Side-chain replacements in an antibody Fv against a bacterial ABM domain-containing protein

The target, a bacterial ABM domain-containing protein, had this sequence: MIKVVFTYRTTKKDLPELMEKFAESGRNPKFHSEVTNQKIEMFQRTDGEDVYIVLDIYYNSREEFEERTRFERSLPEWNALWFVPDIKHTEVSVDVFDVL

The starting Fv, heavy and light variable domains, was: VH: QVQLVESGGGVVRPGRSLRLSCAASGFTFSKYEFNWVRQAPGKGLEWVAYISYFGSEKYYRDSVKGRFTISRDDSKNTLYLQMNSLRTEDTAVYYCARPRLPTGPKKKDDEFGEVWGLGTTVTVSS VL: DIVMTQSPLSLSVTPGEPASISCRSSQSLELGNLLNYVDWYLQKPGHSPQLLIYLGQYRASGVPDRFSGSGSGTEYTLKISRVEAEDVGVYYCMQNKQYPLTFGQGTKLEIK

The site centered on the target's helical stretch from P16 to K30, flanked by a strand around M42 and by a helix and loop from P76 to K88. All structures and changes in binding here were computed, not measured. Numbering is sequential along each chain, and Fv residues are marked heavy or light, while unmarked ones are the target's. Each mutant was built on and compared with the reference, the best design up to that point.

The predicted effect of light L35W on affinity was strongly detrimental. The leucine, in CDR-L1, had rested against M19 and M42, whereas the mutant could not be placed reliably. An indole was probably too bulky there.

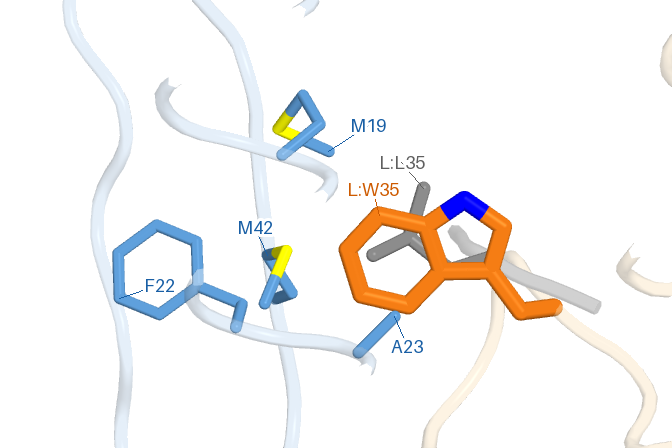
Light L35W beside M19, F22, A23 and M42, with the old side chain gray, the new one orange and target residues blue. Each close-up shows one of several predicted models, with close polar atoms joined by dashes; the text counts only contacts that most of the models share.

Per the model, heavy Y59M with light G32F and L55Y probably lowered affinity sharply. Heavy Y59 had touched P29, light G32 had grazed I40 and M42, and light L55 had covered M19, E20 and A23. No convincing complex emerged, perhaps because the new rings crowded the interface.

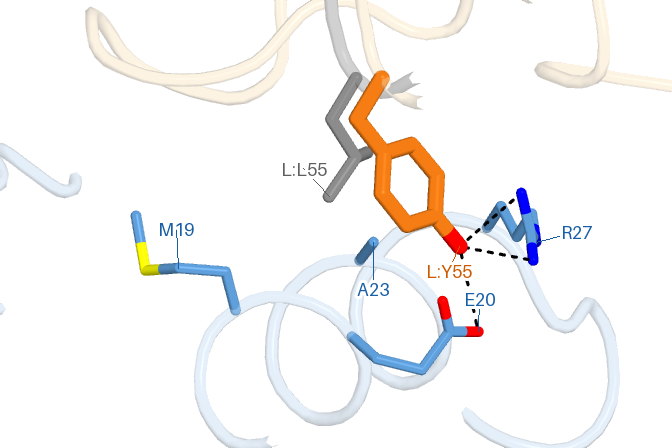
Light L55Y beside M19, E20, A23 and R27.

Modeling suggested that with heavy G104V and light L35D and Y54I, the Fv lost much of its affinity. Its binding mode became uncertain. Heavy G104 and light Y54 had only brushed the target, so my suspicion fell on the carboxylate introduced beside the nonpolar M19 and M42.

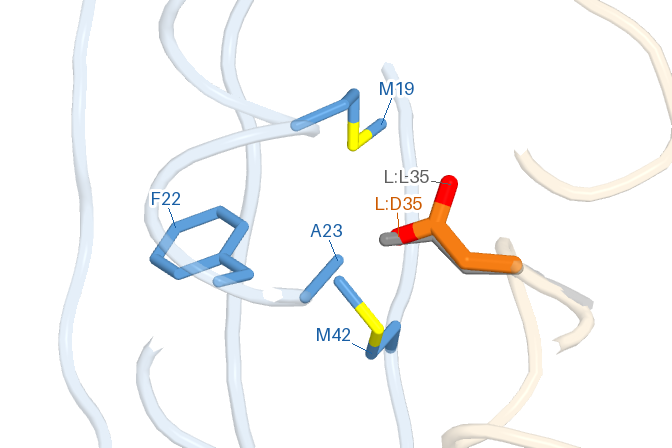
Light L35D, laid onto the reference pose, near M19, F22, A23 and M42.

Against the reference, light L35I won by a wide margin on predicted affinity. Isoleucine kept M19 and M42 and added F22 and A23, suggesting that branching nearer the backbone fitted this hydrophobic patch better. Neighboring CDR-L1 contacts rearranged, while heavy Y53 reached E77 and heavy P105 reached P85. This mutant became the reference.

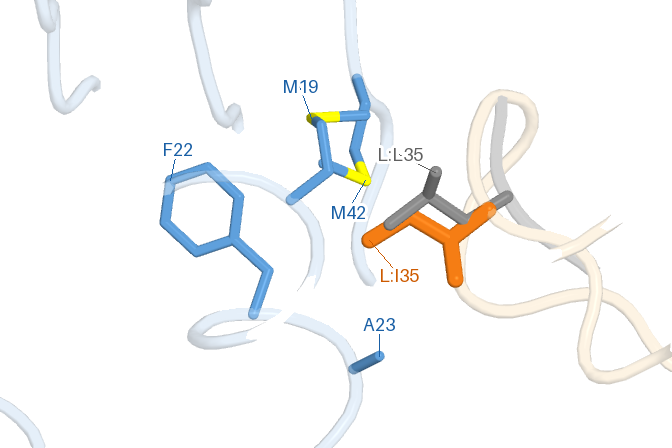
Light L35I beside M19, F22, A23 and M42.

Scoring heavy T103Y with light L101F suggested better binding. The threonine, in CDR-H3, had scarcely reached A80; tyrosine lay against E24, E77, A80 and L81 and hydrogen-bonded to E24. Light F101 met R27, where the leucine had lacked a steady partner. Elsewhere, heavy K106 gained a salt bridge to E17 and light N96 a hydrogen bond to R27. Both rings plausibly filled unused space, and the pair was carried forward.

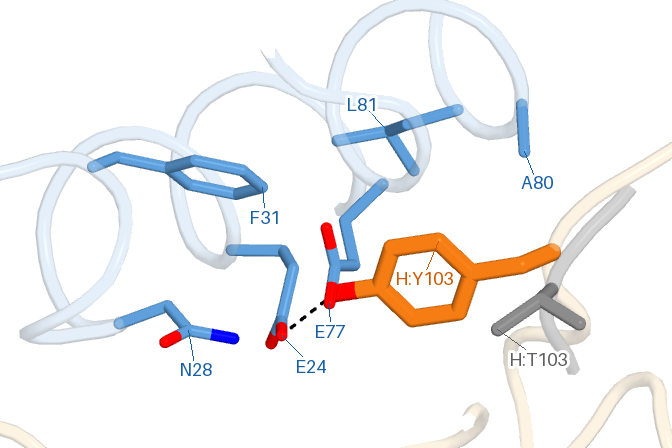
Heavy T103Y among E24, E77, A80 and L81.

The computed effect of heavy E57N with light L55Y was severely detrimental to affinity. Heavy N57 still touched K30. Light Y55 hydrogen-bonded to E20 and R27 but gave up the leucine's contact with M19, and heavy Y53 left E77 and A80. The new polar bonds apparently could not repay the disturbed packing.

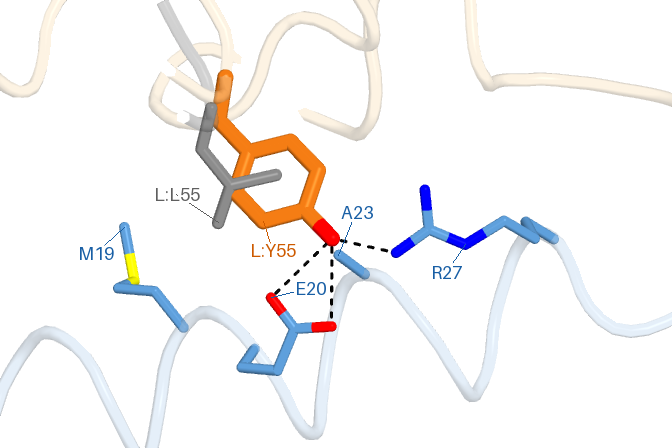
Light L55Y with M19, E20, A23 and R27 around it.

Per the model, heavy Y59L with light Y37N probably left affinity about the same. Heavy L59 preserved the P29 contact. Light Y37 had leaned on A23 and R27 and bonded to their backbone; asparagine offered just a hydrogen bond to R27. New packing by light L31 and N96 may have compensated. The reference stood.

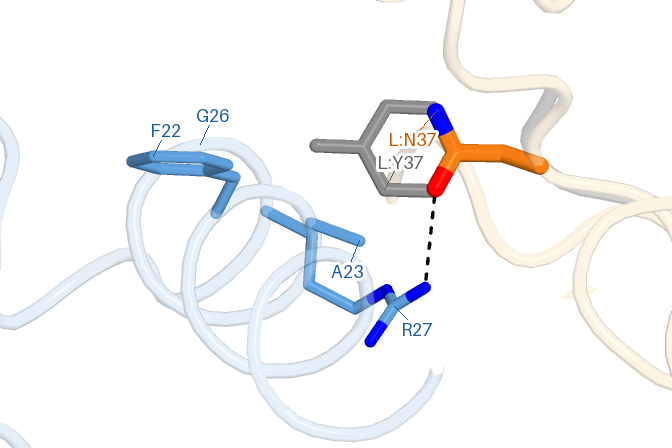
Light Y37N near F22, A23, G26 and R27.

Modeling suggested that upon light L34F the Fv roughly retained its affinity. The leucine had touched M42 and F43, while the ring reached F22, I40, E41, M42 and the target's L55. However, light I35 lost F22 and M42, so the neighbors seemed merely to trade contacts. The replacement was not kept.

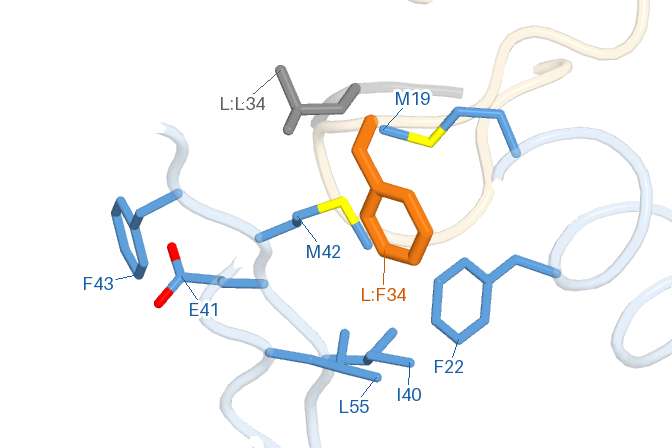
Light L34F among target F22, I40, E41, M42, F43 and L55.

Against the reference, the mutant with light Y37P, N96H and Y99V lost heavily on predicted affinity. It had no dependable pose. Light Y37 and N96 had both hydrogen-bonded to R27, and light Y99 had rested on P29, so several adjacent supports probably went at once.

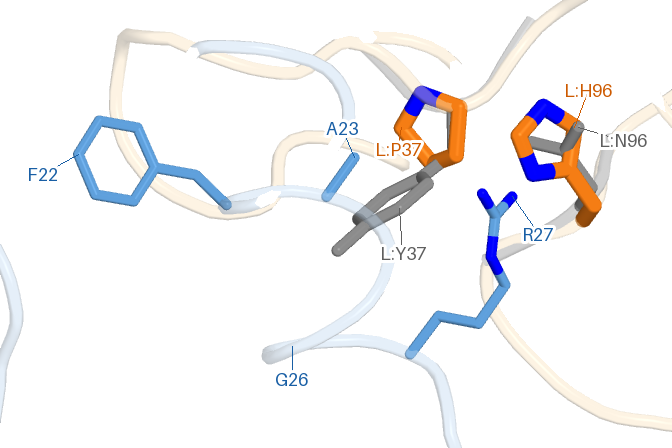
Light Y37P and N96H, laid onto the reference pose, near F22, A23, G26 and R27.

Scoring heavy Y50F and L101P with light Y54F suggested essentially unchanged binding. Heavy Y50 had only skimmed N28, and light F54 kept the tyrosine's contacts with P16 and E20, so neither hydroxyl seemed important. Yet the proline abandoned E20, K21, E24 and L81, and heavy K106 lost its salt bridge. The contacts did not explain this tolerance. The reference stayed.

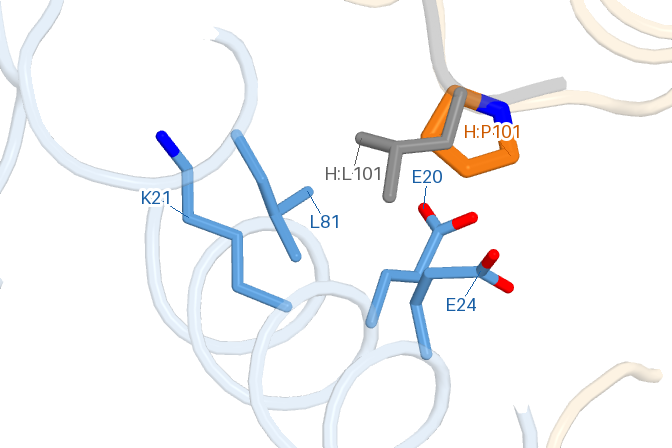
Heavy L101P beside E20, K21, E24 and L81.

The expected effect on affinity of heavy F54D and K106R with light N33Y was beneficial. Heavy D54 relinquished the phenylalanine's contacts with P76 and E77. Heavy R106 kept the E17 salt bridge and backbone bond to D86 and added packing against D86, despite the nearby positive K88. Light Y33 lay along E41 and F43 and hydrogen-bonded to E41, while light G32 took over from the asparagine in bonding to the M42 backbone. No single replacement could be credited, and all three entered the reference.

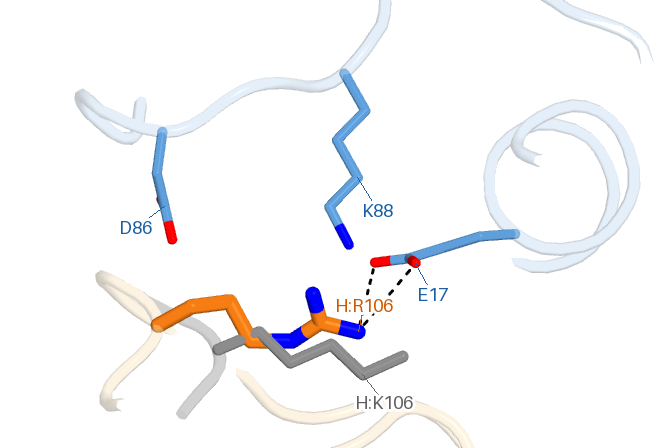
Heavy K106R near E17, D86 and K88.

Per the model, light G32M probably reduced affinity greatly. Methionine touched I40 and M42, but the glycine's backbone bond to M42 disappeared, as did the hold of light Y33 on E41. Having no side chain likely let the loop approach the strand closely.

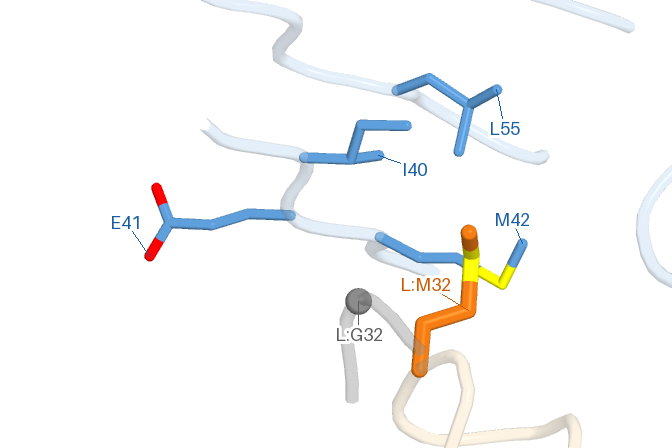
Light G32M beside I40, E41 and M42.

Modeling suggested a large loss of affinity upon heavy P105A with light L55S and Y99T. The original residues had covered P85, the M19, E20 and A23 patch, and P29, respectively. Each replacement offered less nonpolar surface, which may be why no credible complex formed.

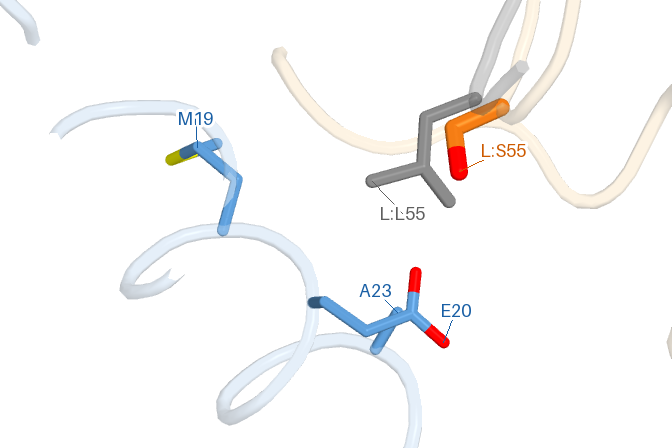
Light L55S beside M19, E20 and A23.

Against the reference, heavy Y59M and R106Y with light Y37I fell far behind on computed affinity. Heavy M59 lost P29, heavy Y106 lost the bonds to E17 and D86, and light I37 retained only packing against A23. Removing a positive charge from between acidic residues and a hydrogen-bond donor from beside R27 could both have contributed.

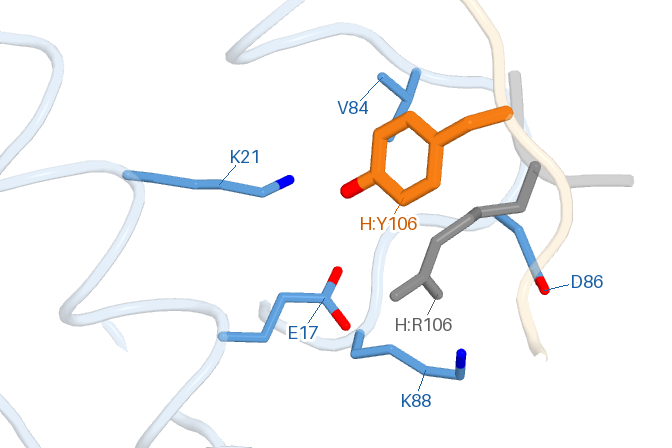
Heavy R106Y among E17, K21, V84, D86 and K88.

Scoring heavy Y103F with light L34F suggested much poorer binding. Without its hydroxyl, heavy F103 lost E24 and L81 and touched P76 instead, and heavy G104 lost its backbone bond to A80. Light F34 kept the leucine's partners and had been tolerated in an earlier background, which pointed to the missing hydroxyl without proving it responsible.

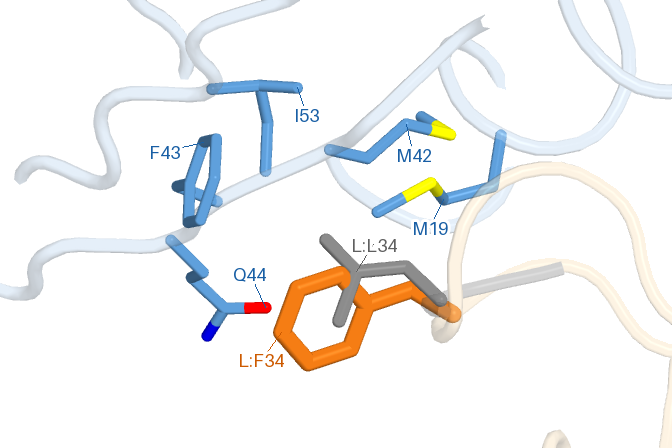
Light L34F beside M19, M42, F43 and Q44.

The modeled effect of heavy Y53H with light Y58R was a steep drop in affinity. Heavy H53 stayed on E77 and added a hydrogen bond, but light R58 lost M19, keeping only P16. The Fv shifted, and heavy L101 came off E20, K21 and E24. Arginine may have been a poor substitute for a ring on that nonpolar surface.

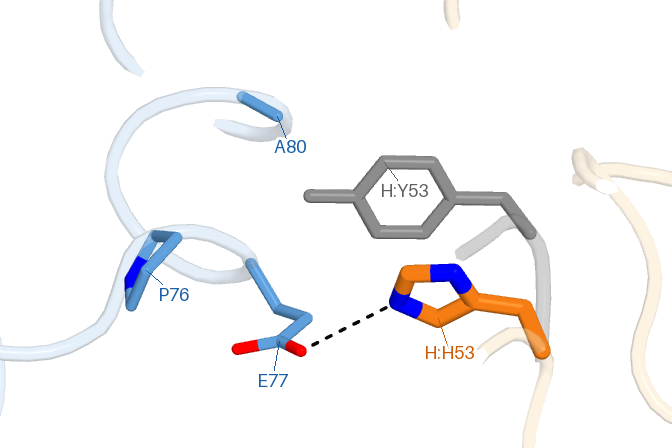
Heavy Y53H near P76, E77 and A80.

The best design overall carried heavy F54D, T103Y and K106R with light N33Y, L35I and L101F. It was predicted to bind far better than the start, through a confidently modeled interface, and its sequence was: VH: QVQLVESGGGVVRPGRSLRLSCAASGFTFSKYEFNWVRQAPGKGLEWVAYISYDGSEKYYRDSVKGRFTISRDDSKNTLYLQMNSLRTEDTAVYYCARPRLPYGPRKKDDEFGEVWGLGTTVTVSS VL: DIVMTQSPLSLSVTPGEPASISCRSSQSLELGYLINYVDWYLQKPGHSPQLLIYLGQYRASGVPDRFSGSGSGTEYTLKISRVEAEDVGVYYCMQNKQYPFTFGQGTKLEIK

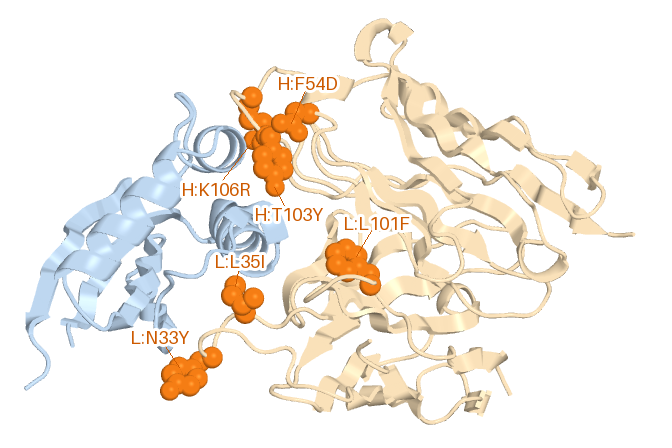
The final complex, with the target pale blue, the Fv pale orange and side chains differing from the start as orange spheres.

Taken together, the predictions favored compact hydrophobic side chains over M19, A23 and M42, especially isoleucine at light 35 and leucine at light 55, with glycine at light 32 beside the strand. Around R27 they favored hydrogen-bonding residues at light 37 and 96. On evidence from combined replacements, they also favored tyrosine at heavy 103 to link E24 with the helix bearing A80, a positive residue at heavy 106 near E17 and D86, and rings at light 33 and 101. They argued against tryptophan at light 35 and bulk at light 32 and, less directly, against charge at light 35 or 58, tyrosine or serine at light 55, and removal of the heavy Y103 hydroxyl.